# Mutating a minibinder against a Timonella senegalensis SRPBCC protein

Target, an SRPBCC domain-containing protein from Timonella senegalensis: MSRTDTATRIVPAEAPQAFAALTSKDALETWLPPTGMTGKIEDFDASVGGGYRMTLTLDDESLATGKTNATQDVVNVKYLEIVENEKIVQGGSFETEDPSFADGMTMTWTLEPTRRGTQVTVRADNVPDAIDQEDHITGLNSSLDNLARYLGE

Starting binder, 89 residues in four helices: MSEEERARRSGIYTPEVRREFEERRRRLLEMLAEVEELAKDPNGLEKLEEAVERLKKEALEFRKLFPESIYFFYYIISALVEILERLRQ

Predicted starting complex, target first:
Amino acid sequence: MSRTDTATRIVPAEAPQAFAALTSKDALETWLPPTGMTGKIEDFDASVGGGYRMTLTLDDESLATGKTNATQDVVNVKYLEIVENEKIVQGGSFETEDPSFADGMTMTWTLEPTRRGTQVTVRADNVPDAIDQEDHITGLNSSLDNLARYLGE
Amino acid sequence: MSEEERARRSGIYTPEVRREFEERRRRLLEMLAEVEELAKDPNGLEKLEEAVERLKKEALEFRKLFPESIYFFYYIISALVEILERLRQ
Repeated sequence: MSRTDTATRIVPAEAPQAFAALTSKDALETWLPPTGMTGKIEDFDASVGGGYRMTLTLDDESLATGKTNATQDVVNVKYLEIVENEKIVQGGSFETEDPSFADGMTMTWTLEPTRRGTQVTVRADNVPDAIDQEDHITGLNSSLDNLARYLGE
Repeated sequence: MSEEERARRSGIYTPEVRREFEERRRRLLEMLAEVEELAKDPNGLEKLEEAVERLKKEALEFRKLFPESIYFFYYIISALVEILERLRQ
């Protein structure tokens, strides 16, 4: 049984600017990490068949205290389809050796111009049951909020 | 990959693991609420540092034990940072 999780938000920018934020290494390192985490991208190639590897690290300075220095999550992203200024399809995972990932989760970003900016919709398809839906949608909305701040601020 | 390992990656827990998962989730939410209350209390600031450190430690342990629930870990961390940022204002 396949699950789809979706979030949408109008961002205060034109579609080309929103699109650039989805395909720029520096932009992705800035807006994509969850609040409290710092992201570093390696092996960046924003073309179909390319992708990137993001290492997410807990930001000790934001937490004010702590002894954690190297807590890391690694996310691998592949660009599966790119329609300039309109649509991006990505495959991705936290690091795993699971060979069934070809049937794994995909993320589709669509960019629709509006009078007030660009409506950005992110749709995650084939979401594993192990990922709690409420938590995931909260995360997608948080990512869209980060994107909006990046583009408008 | 063992059958148990594959089942865990699919979100299928044994009753004992399910119970631990739920208990840790509940405890983290309670600890976050405690941090928020201490942050509002001018007399609670010294206890706040210890509460934040305990919450951070428990969240990191949760992340290690239940990596498939990483979005809950991110929620806890982000909520904690937001509480601390309000104090700095």

The target site was largely made of loops. It ran from Leu58 and Leu63, past Pro34, Thr35, Met37 and Phe94, to a patch around Phe101, Pro128, Ala130 and Ile131, with the acidic Asp73 and Asp135 among these mostly nonpolar residues. The binder met it mainly through helix 4, supported by helix 3 and the loop between them. All structures and binding effects here were computed, and none has been tested experimentally.

1. With Arg25Leu/Tyr71Leu/Phe73Leu/Arg88Leu, predicted binding was far weaker than for the starting design. The variant could not be placed reliably on the target. Previously, Arg25 in binder helix 2 had formed a salt bridge with target Asp135, while Tyr71 in helix 4 lay against target Ile131, Asp135 and His136. Losing that charge and ring plausibly mattered, though no mutation was tested alone. The starting design stayed.

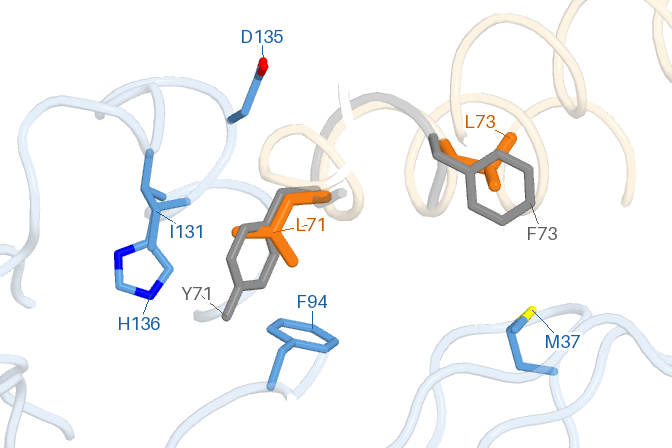
Tyr71Leu and Phe73Leu overlaid on the earlier pose, with old side chains gray, new ones orange, and target Met37, Phe94, Ile131, Asp135 and His136 blue. Throughout, dashed lines are the polar contacts of just the one model drawn; the text counts only contacts that most of the models share.

2. Lys56Leu/Glu68Ile/Phe72Tyr/Leu84Val underperformed the starting design in silico and was dropped. On the binder, Leu56 added contact with target Thr68, Ile68 reached target Ile131, and Tyr72 stayed against target Asp135. However, the shorter Val84 lost target Leu63, and binder Tyr71 lost target Asp135. These losses may have outweighed the gains, which included new hydrogen bonds to the backbone of target Ala130, but the contacts do not settle it.

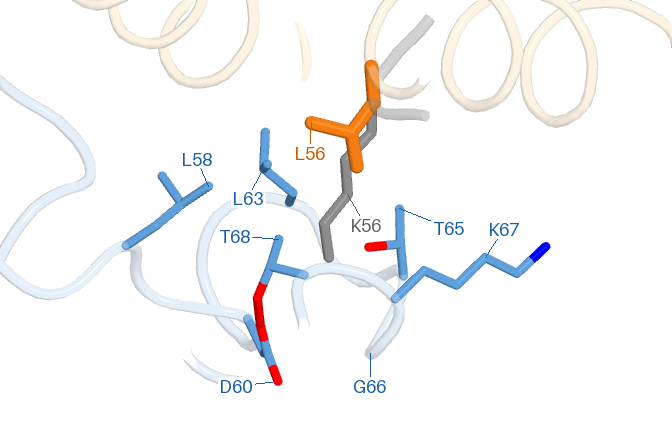
Lys56Leu near target Leu58, Leu63, Thr65 and Thr68.

3. Tyr74Glu, in helix 4, was predicted to impair binding. The tyrosine had rested on target Pro34 and Met37 and hydrogen-bonded to target Asp73. Glutamate kept the nonpolar contacts but put a negative charge beside that aspartate. Trading a hydrogen bond for repulsion is the likely explanation, and Tyr74 was retained.

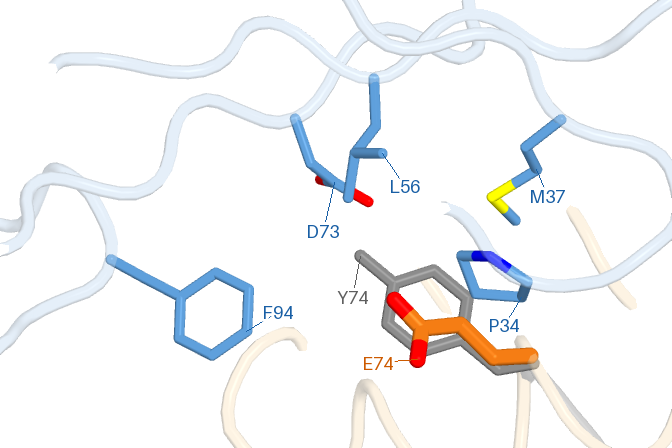
Tyr74Glu among target Pro34, Met37, Leu56, Asp73 and Phe94.

4. Glu49Gln/Arg88Gln left predicted affinity about the same and was not kept. Binder position 49, in helix 3, had no lasting target contact with either side chain. Arg88, at the end of helix 4, had only grazed target Glu61, Ser62 and Ala64, so there was apparently little to lose.

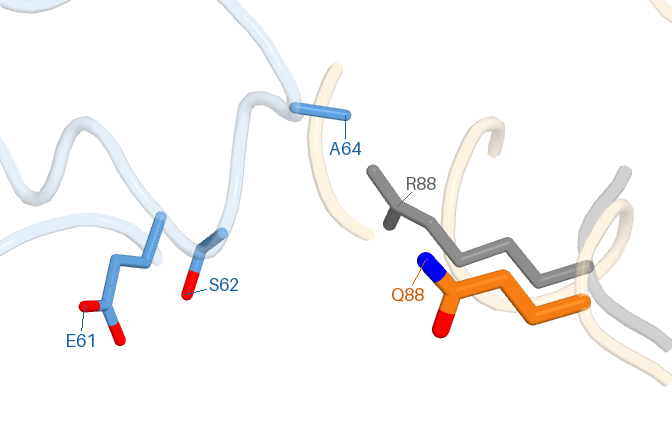
Arg88Gln with target Glu61, Ser62 and Ala64.

5. Arg88Tyr made no appreciable difference in silico. Like glutamine, the tyrosine found no steady partner on the target, suggesting that a ring at this helix end had nothing useful to cover. The starting sequence remained the best design so far.

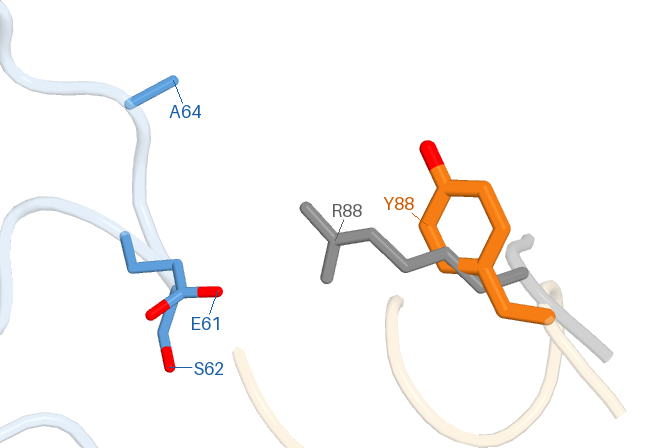
Arg88Tyr with target Glu61, Ser62 and Ala64.

6. Glu68Phe, in the loop before helix 4, was predicted to improve binding and gave the best design so far. Glutamate had leaned only on target Ala130, whereas phenylalanine also reached Phe101, Pro128 and Ile131. That target patch is nonpolar, so an aromatic ring probably shielded it from water without the cost of burying a charge.

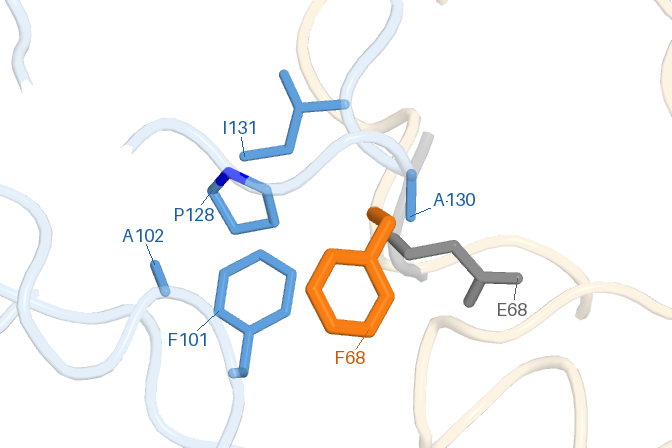
Glu68Phe beside target Phe101, Pro128, Ala130 and Ile131.

7. For Tyr13Glu/Phe68Leu/Ile70Thr/Ile77Gln, predicted affinity was lower than for the Glu68Phe design, which stayed in place. Binder Leu68 only skimmed the patch the ring had covered, and Thr70 lost the isoleucine's contact with target Phe94. Gln77 still met target Leu58, while Glu13 gave up a faint contact with target Ala130. Reduced nonpolar coverage is a reasonable reading, although the mutations cannot be separated.

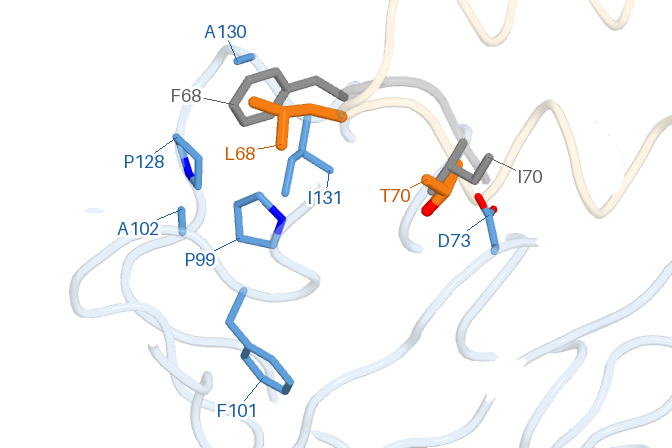
Phe68Leu and Ile70Thr with target Asp73, Pro99, Phe101, Pro128, Ala130 and Ile131.

8. Phe72Ala/Tyr75Phe/Ile77Leu/Ser78Ala, all in helix 4, was expected to hurt binding severely and was discarded. No dependable binding position emerged, so only the earlier contacts offer clues. Binder Phe72 had lain against target Asp135, Tyr75 had brushed Thr138, Ile77 had met Leu58, and Ser78 had hydrogen-bonded to the Thr35 backbone. Removing a ring and that hydrogen bond together may have unseated the helix.

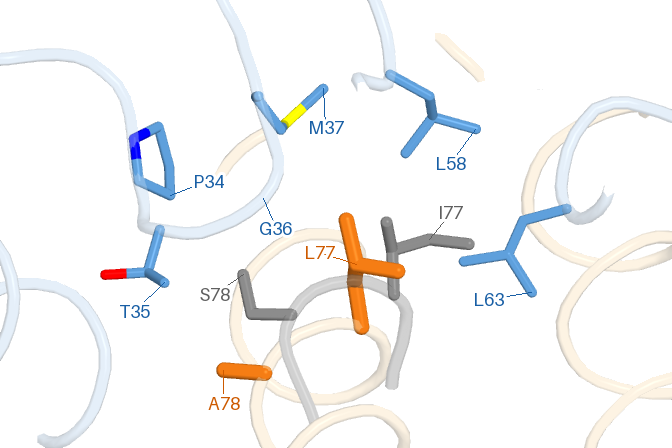
Ile77Leu and Ser78Ala with target Thr35, Gly36, Leu58 and Leu63.

9. Lys56Asn/Leu84Glu performed about as well in silico as the best design so far and was not adopted. Both original binder residues had touched target Leu63. Asn56 instead hydrogen-bonded to the backbone of target Ala64, and Glu84 to that of Leu63, which it still leaned on. Meanwhile, binder Arg63 lost its bond to the target Gln72 backbone. Hydrogen bonds at an interface edge compete with water, which may explain the even trade.

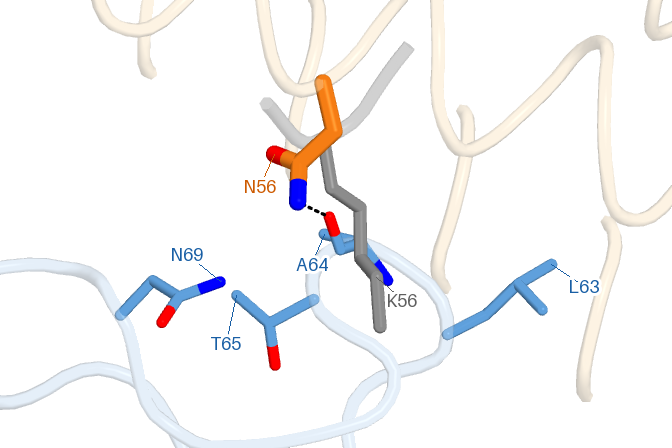
Lys56Asn near target Leu63, Ala64, Thr65 and Asn69.

10. Glu4Ala/Glu53Lys/Lys56Val/Arg63Lys outperformed the best design so far in silico, and all four mutations were carried forward. In binder helix 3, Lys63 kept the salt bridge to target Asp73 and hydrogen-bonded to target Thr71 in place of the Gln72 backbone. Lys53 and Val56 made only glancing contacts, and Ala4 in helix 1 had no steady one. These changes do not clearly explain the gain or single out one mutation.

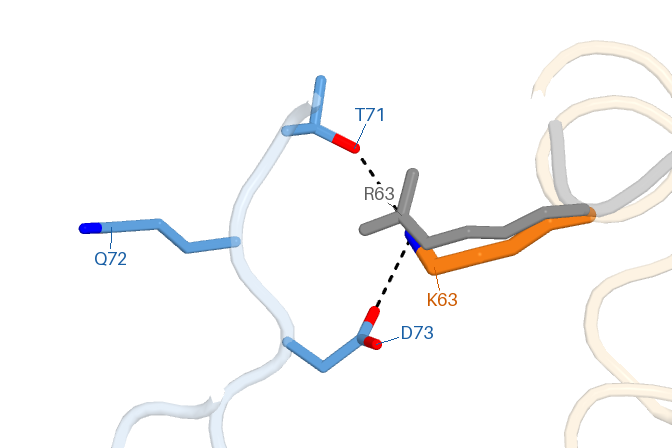
Arg63Lys beside target Thr71, Gln72 and Asp73.

11. After Ile70Met, predicted binding was essentially unchanged, so isoleucine stayed. Near the start of helix 4, methionine kept contact with target Phe94 and extended to Phe101, while binder Glu22 came close to the similarly charged target Asp132. Either hydrophobic side chain seemed adequate for these aromatic neighbors.

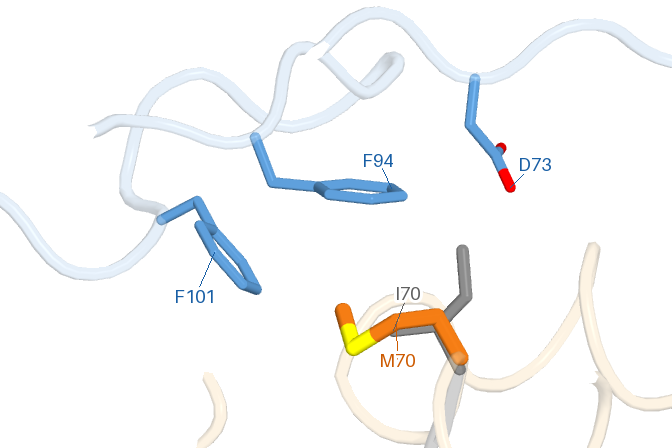
Ile70Met with target Asp73, Phe94 and Phe101.

12. With Phe21Ile/Val81Ala, predicted affinity was higher, and both mutations were kept. Binder position 21, in helix 2, had no steady target contact before or after. In helix 4, Val81 had touched target Thr35, Gly36, Ser62 and Leu63, whereas alanine touched only Thr35. Binder Lys63 settled against target Asp73, and binder Arg9 exchanged a salt bridge with target Glu97 for contact with Asp98. Smaller side chains may have let the helices seat better, but neither mutation was isolated.

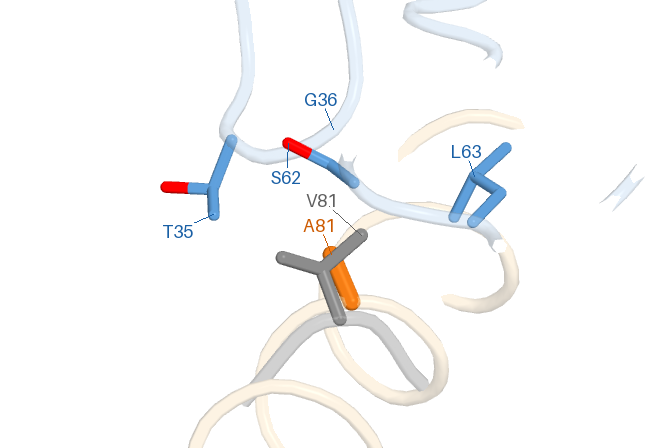
Val81Ala among target Thr35, Gly36, Ser62 and Leu63.

13. Gly11Lys/Arg25Lys was expected neither to help nor to hurt, and was left out. Lys11, in the binder's first loop, reached target Ser100 and Pro128 and made a backbone hydrogen bond with Ala130. Binder Arg18 also paired with target Asp129, yet these additions brought no evident benefit. Lys25 preserved the salt bridge to target Asp135, suggesting that either positive residue could serve.

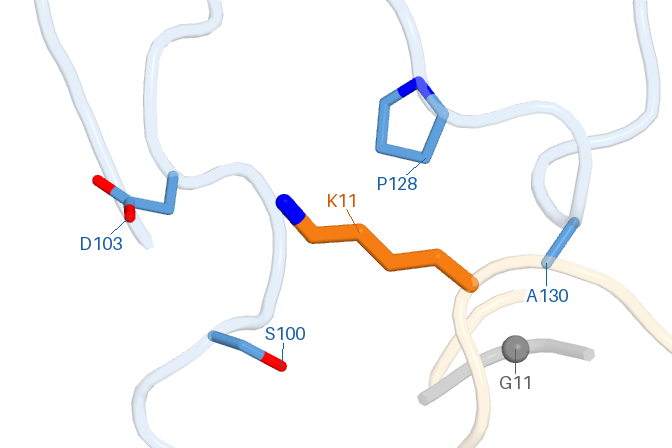
Gly11Lys near target Ser100, Asp103, Pro128 and Ala130.

14. Ala7Tyr/Val52Ala came out level in silico with the best design so far, which was retained. Binder position 7, in helix 1, stayed off the interface, and position 52, in helix 3, only brushed target Leu63 in either form. Binder Lys53 gained contact with that leucine as Leu80 lost it, consistent with minor rearrangement at the rim.

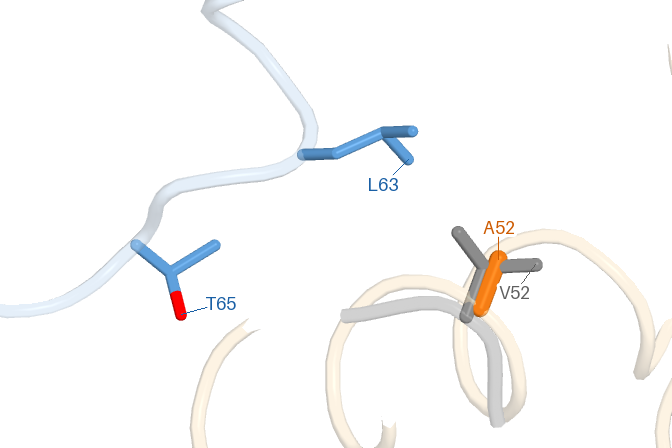
Val52Ala with target Leu63 and Thr65.

15. Predicted binding for Lys64Asn/Phe73Met/Tyr74Val/Arg88Met was far weaker, and the variant was rejected. The binder shifted on the target. Val74 kept target Pro34 but lost Met37, Phe94 and the hydrogen bond to Asp73, while Met73 only grazed target Met37, where phenylalanine had rested. Met88 lacked the hydrogen bonds that arginine had by then formed with the target Glu61 and Ser62 backbones, and Asn64 lost a marginal contact. Since earlier single replacements of this kind at position 88 had been tolerated, the missing rings are the likelier cause, though that remains an inference.

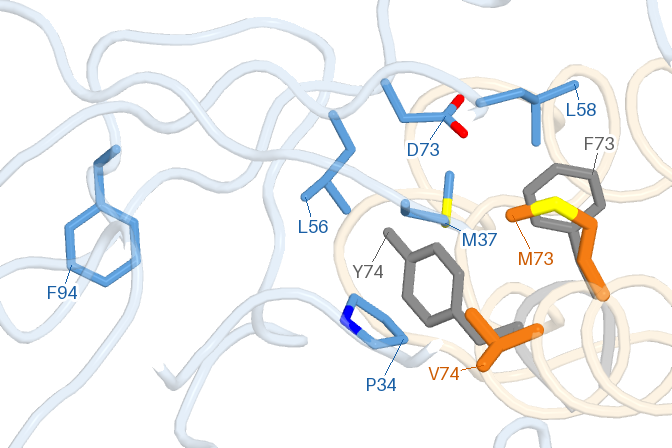
Tyr74Val and Phe73Met with target Pro34, Met37, Leu58, Asp73 and Phe94.

The best design overall came from round 12. It carried Glu4Ala/Phe21Ile/Glu53Lys/Lys56Val/Arg63Lys/Glu68Phe/Val81Ala, had a confidently modeled interface, and far outperformed the start in silico.

Final binder: MSEAERARRSGIYTPEVRREIEERRRRLLEMLAEVEELAKDPNGLEKLEEAVKRLVKEALEFKKLFPFSIYFFYYIISALAEILERLRQ

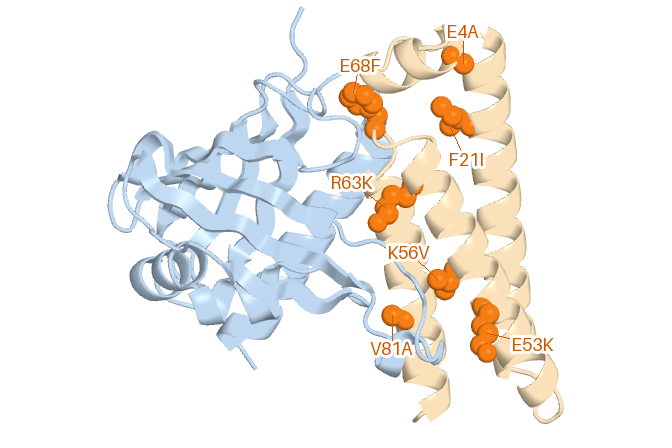
The final complex, with the target pale blue, the binder pale orange, and side chains that differ from the start as orange spheres.

For this target, the predictions favor a largely hydrophobic, aromatic face on helix 4 and the preceding loop. The clearest evidence supports phenylalanine at binder position 68, covering target Phe101, Pro128, Ala130 and Ile131, and tyrosine at 74, lying on target Pro34 and Met37 while hydrogen-bonding to Asp73. With less direct support, they favor isoleucine or methionine at 70, rings at 71 to 73, nonpolar side chains at 77 and 80 toward target Leu58 and Leu63, and serine at 78 for the target Thr35 backbone. Alanine at 81 was favored together with isoleucine at 21. Positive residues at binder positions 25 and 63 complement target Asp135 and Asp73, respectively. The predictions argue against placing an acid beside target Asp73, stripping several large side chains from the central face, or assuming that extra contacts at the rim will strengthen binding.